The target was a pyridoxamine 5'-phosphate oxidase N-terminal domain-containing protein from Cnuibacter physcomitrellae: MRARTFEELGRERYVALTTYRRSGVAVTTPVWIVADGDDLLVVTGAQTGKAKRIRHTPRVTLRGSTVRGRVNERMDSTEGHAEIVTDEAGMAAAERAFREKYGWQFAASAVVENALVRDEAAGRILLRIRPA

The starting design was a 77-residue minibinder: EEEFIEAIARIVKDNRDEVRAFLIKIADKPDSPEARKELVELFSRLSGGDDSLSEEKLSEFASEIPYLLVAIFFSSQ

Predicted complex (target, then binder):
């Protein structure tokens, strides 16, 4: 079974995103995802392990789900390179795309996340993932 | 919808430790029927009967959010 294209991955509700520690150890987590042209966008917390790992190791791998919400590590993976989105226009466009795809759930999750974070101005960051 | 989101935010801010403990409790099975029922019961209790937090709206909120909260907050190791 061939690896899924970025376009196919962008249509999934959840995707398993793998990021890597400096040691090379893989860490896999589910994420919300949207397509943006040939790229994929992921929202995550600014102070998460994903964000920290991507800053030193931008290579990532992606898998679609074969069971409702479950990650199947036997599925073919797709490689990409992640960067943190910093421009205001890019961030605003991405937020619109996530709101269109996930609706009020996206807005509610942001509010809950912000209410749970105390001492770090952690908000959310956006990742742009390009094909490898 | 904005009134609902504002009410949720207020409850979370006022009850941060209890909501955090709940999220940790459900982290293993965040989309189970049990987790959804417990979220509705928790937020109904914390709301004090606020009309903007009806059982129906809380059930909609609960259907997807516990999983996403776990994915966003606690799976980022």
């Amino acid at each position: 079974m061939r690896a899924r294209t970025f376009e196919e991955l962008g249509r999934e509700r959840y995707v398993a995103l793998t990021t890597y520690r400096r040691s090379g150890v893989a860490v896999t987590t589910p994420v919300w995802i949207v397509a943006d042209g040939d790229d994929l966008l992921v929202v995550t917390g600014a102070q998460t392990g994903k964000a920290k790992r991507i800053r030193h190791t931008p290579r990532v791998t992606l898998r679609g789900s074969t069971v409702r919400g479950r990650v199947n590590e036997r599925m073919d993976s797709t490689e990409g390179h992640a960067e943190i989105v910093t421009d205001e226009a890019g961030m605003a466009a991405a937020e619109r795309a996530f709101r269109e795809k996930y609706g009020w759930q996206f807005a509610a999750s942001a509010v809950v996340e912000n209410a749970l974070v105390r001492d770090e101005a952690a908000g959310r960051i956006l990742l742009r993932i390009r094909p490898a | 919808e904005e009134e609902f989101i504002e009410a949720i935010a207020r409850i979370v801010k006022d009850n941060r430790d209890e909501v955090r403990a709940f999220l940790i409790k459900i982290a293993d099975k965040p989309d189970s029927p049990e987790a959804r029922k417990e979220l509705v019961e928790l937020f109904s209790r914390l709301s004090g009967g606020d009309d903007s937090l009806s059982e129906e709206k809380l059930s909609e909120f609960a259907s997807e959010i516990p999983y996403l909260l776990v994915a966003i907050f606690f799976s980022s190791q």

The site on the target included a helical stretch from Trp104 to Val117, a strand from Thr29 to Val31, and loop residues such as Tyr14, Trp32, Arg68 and Arg118. All structures and binding effects here were computed, and none were measured. Each step mutated the binder and was compared with the running best, initially the starting design.

## Step 1: R16A

Arg16 sat in helix 2, with no assignable contacts because the starting design lacked a reliable pose. With alanine there, the design ranked about the same. Its placement remained uncertain, and the mutation was dropped.

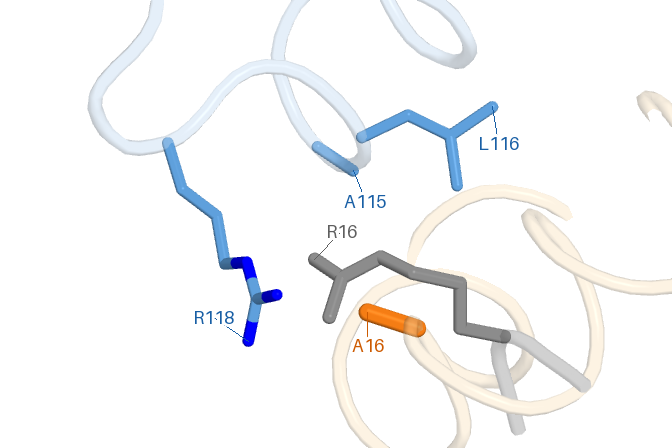
R16A near target Ala115, Leu116 and Arg118, with the old side chain gray, the new one orange and target residues blue. Throughout, dashed lines are the polar contacts of just the one model drawn; a bond that most other predictions lack is treated as absent in the text.

## Step 2: E60Q/L68Q

Glu60 and Leu68, both in helix 4, likewise had no known partners. The double glutamine variant scored level with the start. Removing a charge and a hydrophobic side chain left the pose unsettled, and neither mutation was kept.

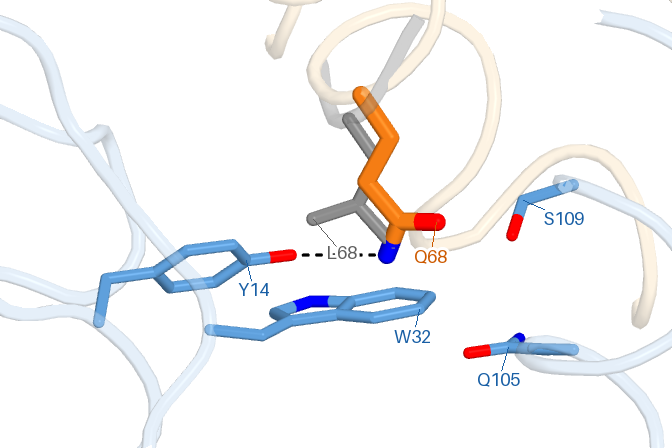
L68Q with target Tyr14, Trp32, Gln105 and Ser109.

## Step 3: V12I/F61K

Val12 lay in helix 1 and Phe61 in helix 4 of the still unplaced binder. This pair ranked better and became the running best. A credible pose emerged, with Ile12 against the target's Ala115 and Leu116, and Lys61 grazing its Trp104. Isoleucine's extra carbon plausibly suited that nonpolar patch, though either mutation could have been responsible.

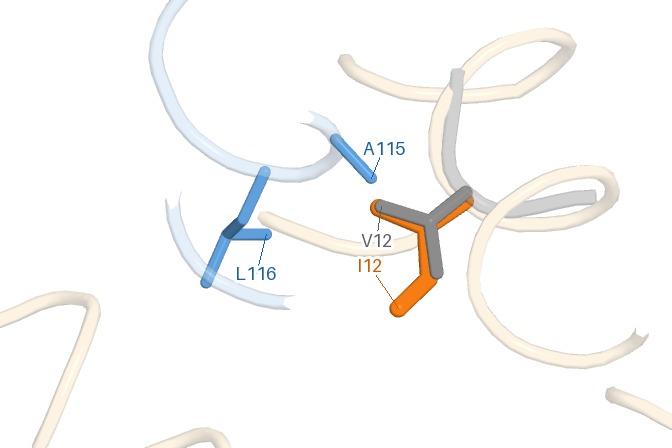
V12I beside target Ala115 and Leu116, with the old binder laid onto the new pose.

## Step 4: K61R/L68Y

In helix 4, Lys61 brushed the target's Trp104 and Leu68 rested on its Trp32. The ranking hardly moved, so both mutations were discarded. Arg61 had no stable partner, while Tyr68 added contacts with target Trp104, Gln105 and Val112 and hydrogen-bonded to the backbone of Gln105 and Ser109. These additions brought no net predicted benefit.

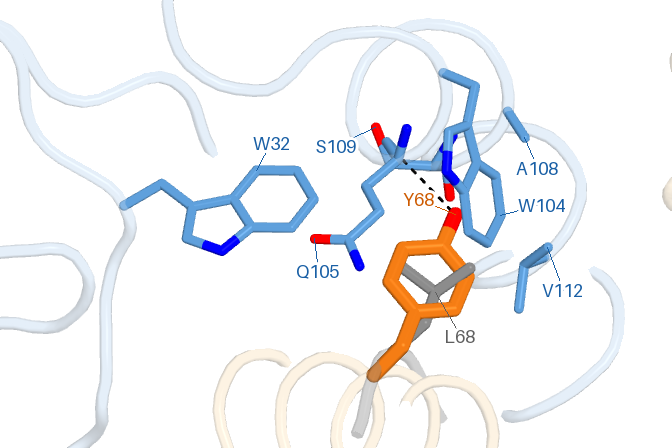
L68Y among target Trp32, Trp104, Gln105, Ser109 and Val112.

## Step 5: A71L

Ala71, in helix 4, touched only the target's Tyr14. The leucine variant scored far above the running best and replaced it. Leu71 kept that contact and also reached target Pro30, Val31 and Trp32. It probably filled a hydrophobic hollow that a methyl group had left mostly empty.

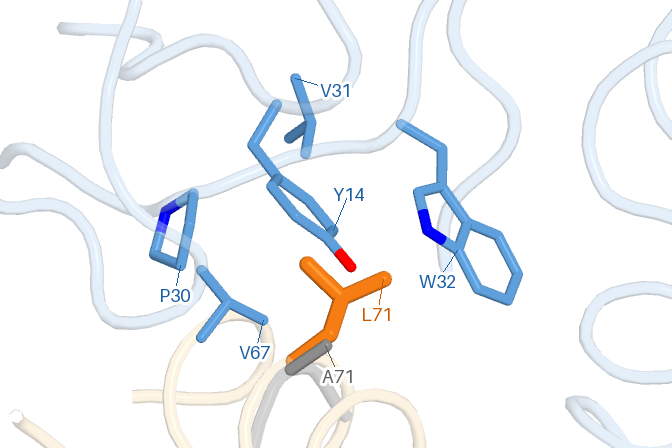
A71L with target Tyr14, Pro30, Val31 and Trp32.

## Step 6: E2R/I12S/F74Y

In helix 1, Glu2 had no lasting contact and Ile12 lay on target Ala115 and Leu116; in helix 4, Phe74 met target Pro30 and Arg68. The design ranked far worse and was rejected. Arg2 found no partner, Ser12 scarcely reached its patch, and Tyr74 retained only Pro30. A small polar serine on a nonpolar surface was a likely culprit, but it was not tested alone.

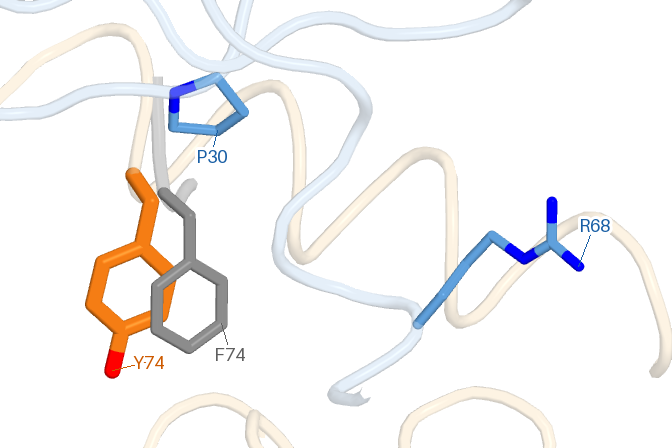
F74Y next to target Pro30 and Arg68.

## Step 7: Y67S/F74Y/S76N

Tyr67 in helix 4 touched the target's Tyr14 and Val67, Phe74 its Pro30 and Arg68, and Ser76, in the terminal loop, its Val117. Together the mutations ranked higher, and all were carried forward. Ser67 hydrogen-bonded to target Gln105, Tyr74 kept both partners, and Asn76 added hydrogen bonds to target Glu113 and Arg118. Better polar pairing may have helped, though no single mutation could be credited.

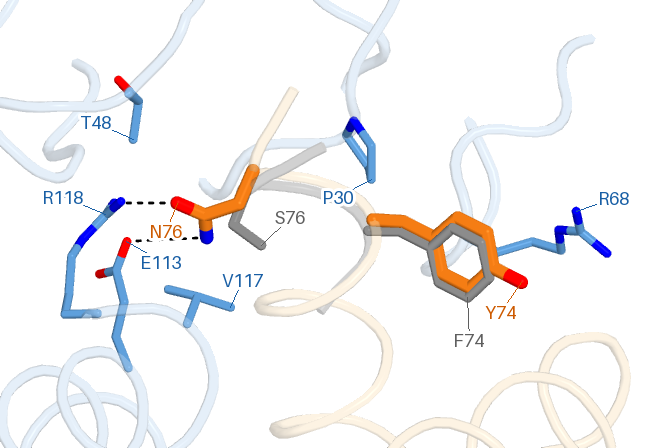
F74Y and S76N with target Pro30, Arg68, Glu113, Val117 and Arg118.

## Step 8: I12S/K13R/D31G

Ile12 covered target Ala115 and Leu116, neighboring Lys13 touched Ala115, and the loop residue Asp31 had no regular partner. This variant scored far below the running best and was dropped. Arg13 still met Ala115 and Gly31 touched nothing, but Ser12 was barely in contact. The binder's Arg16 also lost its salt bridge to target Asp119 and some backbone hydrogen bonds, suggesting that this whole edge had loosened.

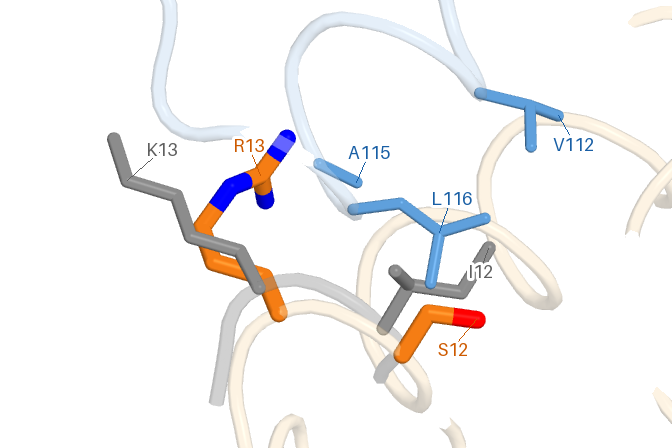
I12S and K13R facing target Val112, Ala115 and Leu116.

## Step 9: K13R

Here only Lys13, the helix 1 residue against target Ala115, was replaced. The ranking was essentially unchanged, and lysine stayed. Arginine offered the same charge and the same contact, making it an unlikely cause of the drop in step 8.

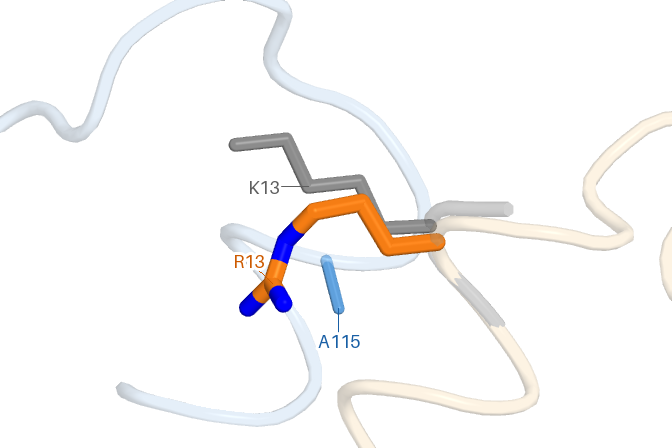
K13R beside target Ala115.

## Step 10: F4Y/L69A

Phe4 in helix 1 leaned on the target's Trp104, while Leu69 in helix 4 skimmed its Val112 and Leu116. The pair ranked lower and was not kept. Tyr4 only grazed Trp104, and Ala69 lost Val112. Thinner hydrophobic packing could explain this, whether against the target or within the binder.

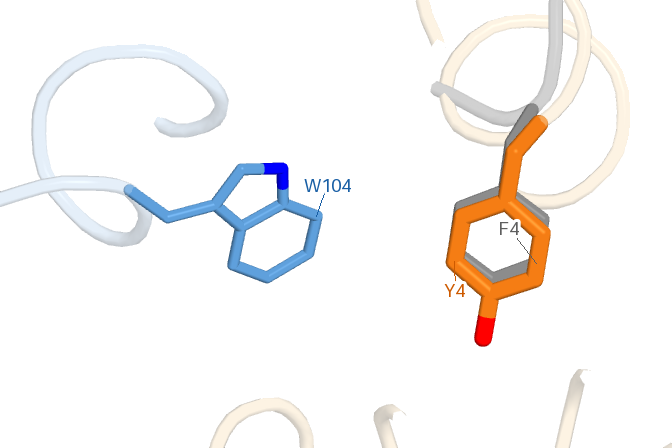
F4Y near target Trp104.

## Step 11: F4M/K13R

These helix 1 mutations replaced Phe4, on target Trp104, and Lys13, on target Ala115. The result ranked alongside the running best, which stood. Arg13 held its contact, whereas Met4 made none consistently. The Phe4 contact therefore seemed dispensable, pointing to L69A or the tyrosine hydroxyl as the trouble in step 10.

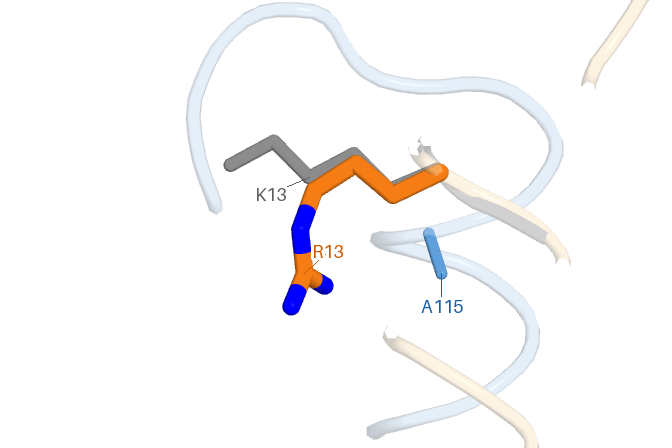
K13R and target Ala115.

## Step 12: K29H

Lys29 sat in a binder loop without a persistent target contact. Histidine scored neither above nor below it and was not adopted. His29 also stayed clear of the target, which probably explained the indifference.

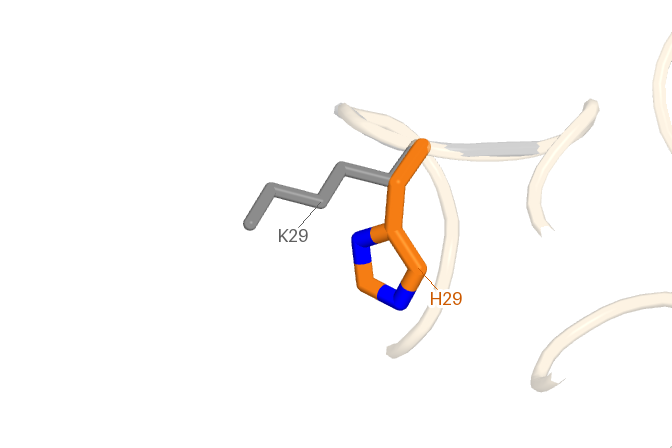
K29H, with no target residue close enough to be drawn.

## Step 13: A9F/N76Y

Ala9 in helix 1 lightly touched target Val111 and Ala115; Asn76 hydrogen-bonded to target Glu113 and Arg118 and lay against Val117. The aromatic pair ranked worse and was discarded. Phe9 pressed on target Val111, Asn114 and Ala115, while Tyr76 gave up the Arg118 bond but reached target Gly45 and Thr48. The broader contacts did not explain the decline, although the rings may have been too bulky.

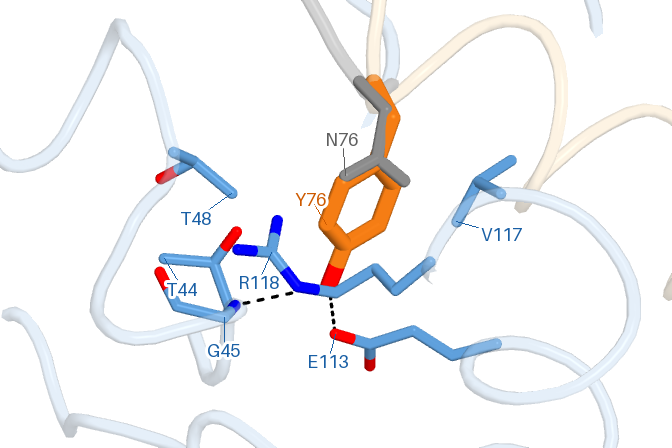
N76Y among target Gly45, Thr48, Glu113, Val117 and Arg118.

## Step 14: E1N/L68T

The N-terminal Glu1 hydrogen-bonded to target Trp104, and Leu68 in helix 4 contacted target Trp32, Gln105 and Ser109. The variant scored below the running best and was set aside. Asn1 lost its partner, while Thr68 gained a hydrogen bond to Gln105 but no longer reached Ser109. Either loss might have mattered, and threonine is also less suited to a helix than leucine.

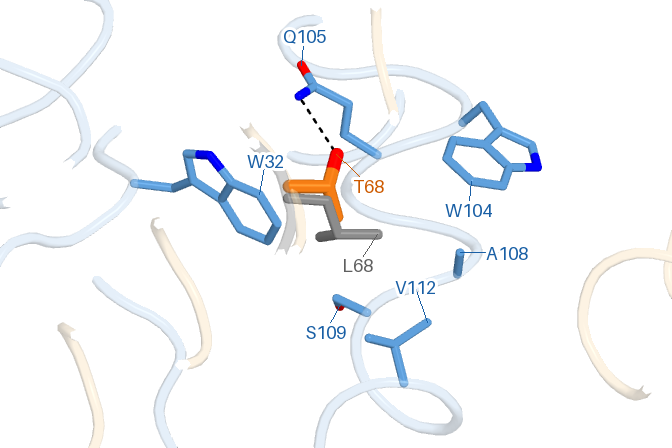
L68T with target Trp32, Gln105 and Ser109.

## Step 15: E1S/I12S/K13R

Before mutation, Glu1 bonded to the target's Trp104, Ile12 sat on its Ala115 and Leu116, and Lys13 on Ala115. The combination ranked far lower and was rejected. Ser1 had no partner, Arg13 kept Ala115, and Ser12 retained just a glancing contact with Leu116. Every variant carrying I12S had now fallen steeply, strongly suggesting that this patch needed a sizable hydrophobic partner.

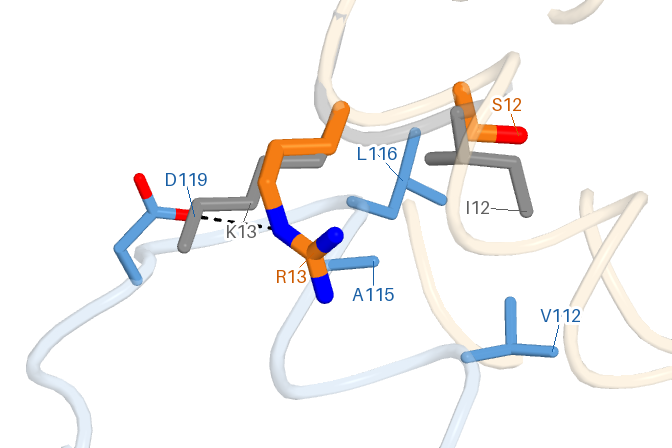
I12S and K13R near target Val112, Ala115, Leu116 and Asp119.

## Step 16: I5T/N76A

Ile5 in helix 1 nestled against target Trp104, Ala108 and Val111, and Asn76 bonded to target Glu113 and Arg118. The design ranked about even and was not carried forward. Thr5 hydrogen-bonded to Trp104 while keeping its other partners, and Ala76 touched only target Val117. Unless the effects cancelled, the Asn76 hydrogen bonds contributed little.

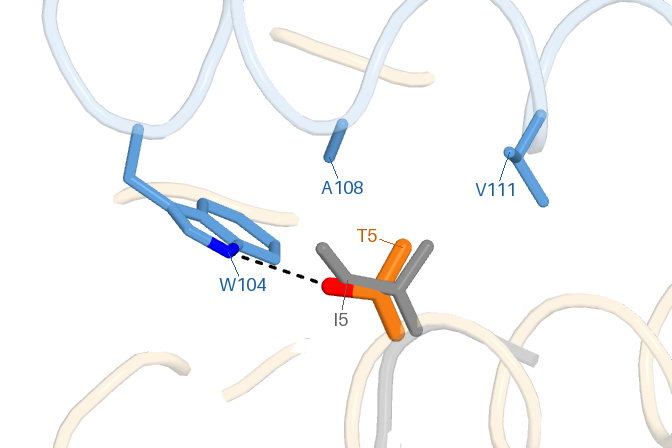
I5T with target Trp104, Ala108 and Val111.

## Step 17: E64L/L71Y/Y74Q

Along helix 4, Glu64 touched target Trp104 and Gln105, Leu71 met target Tyr14, Pro30, Val31 and Trp32, and Tyr74 lay on target Pro30 and Arg68. The triple mutant scored far below the running best and was dropped. Leu64 lost its packing on Gln105, and Gln74 lost Arg68. Tyr71 kept leucine's partners and added a hydrogen bond to the Trp32 backbone. Crowding at 71 or removal of the ring at 74 could have hurt, but the effects were not separated.

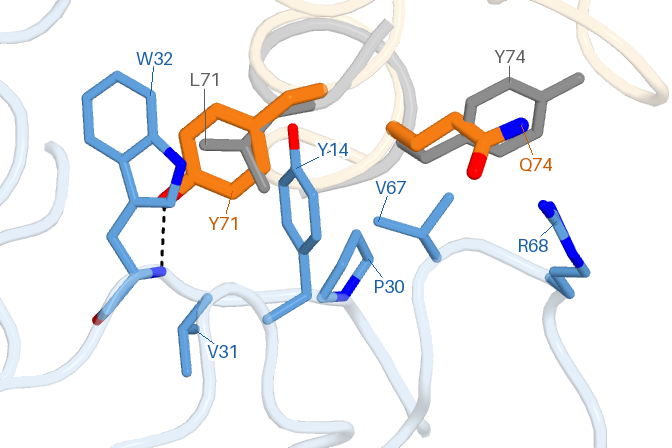
L71Y and Y74Q with target Tyr14, Pro30, Val31, Trp32 and Arg68.

## What the predictions favored

The overall best came from step 7 and carried V12I/F61K/Y67S/A71L/F74Y/S76N: EEEFIEAIARIIKDNRDEVRAFLIKIADKPDSPEARKELVELFSRLSGGDDSLSEEKLSEKASEIPSLLVLIFYSNQ

It ranked far better than the start and had a confident predicted interface.

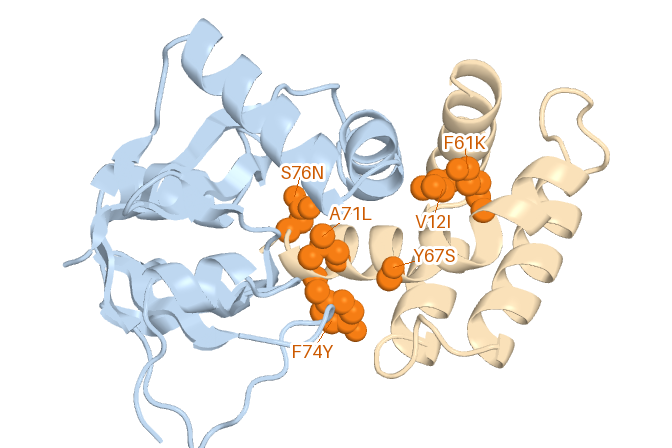
The final complex, with the target pale blue, the binder pale orange and side chains that differ from the start as orange spheres.

The predictions favored two aliphatic anchors on the binder. Leu71, against the target's Tyr14 and Pro30 to Trp32, gave the only isolated gain. Ile12, on the target's Ala115 and Leu116, was supported by the steep drop that always accompanied serine there.

Around these, the modelled interface placed binder Leu68 on target Trp32, the Tyr74 ring on target Pro30 and Arg68, and the small polar Ser67 at target Gln105. Binder Arg16 and Asp28 supplied complementary charges for target Asp119 and Arg68/Arg70, respectively, though neither was varied in this pose. Binder positions 13 and 29 tolerated the substitutions tried, as apparently did Met4, Thr5 and Ala76.

Above all, the predictions argued against a small polar residue at binder position 12. More tentatively, since these came in combinations, they disfavored shrinking Leu68 or Leu69, removing the ring at 74, and putting aromatics at 9, 71 or 76. Extra contacts alone did not ensure stronger predicted binding.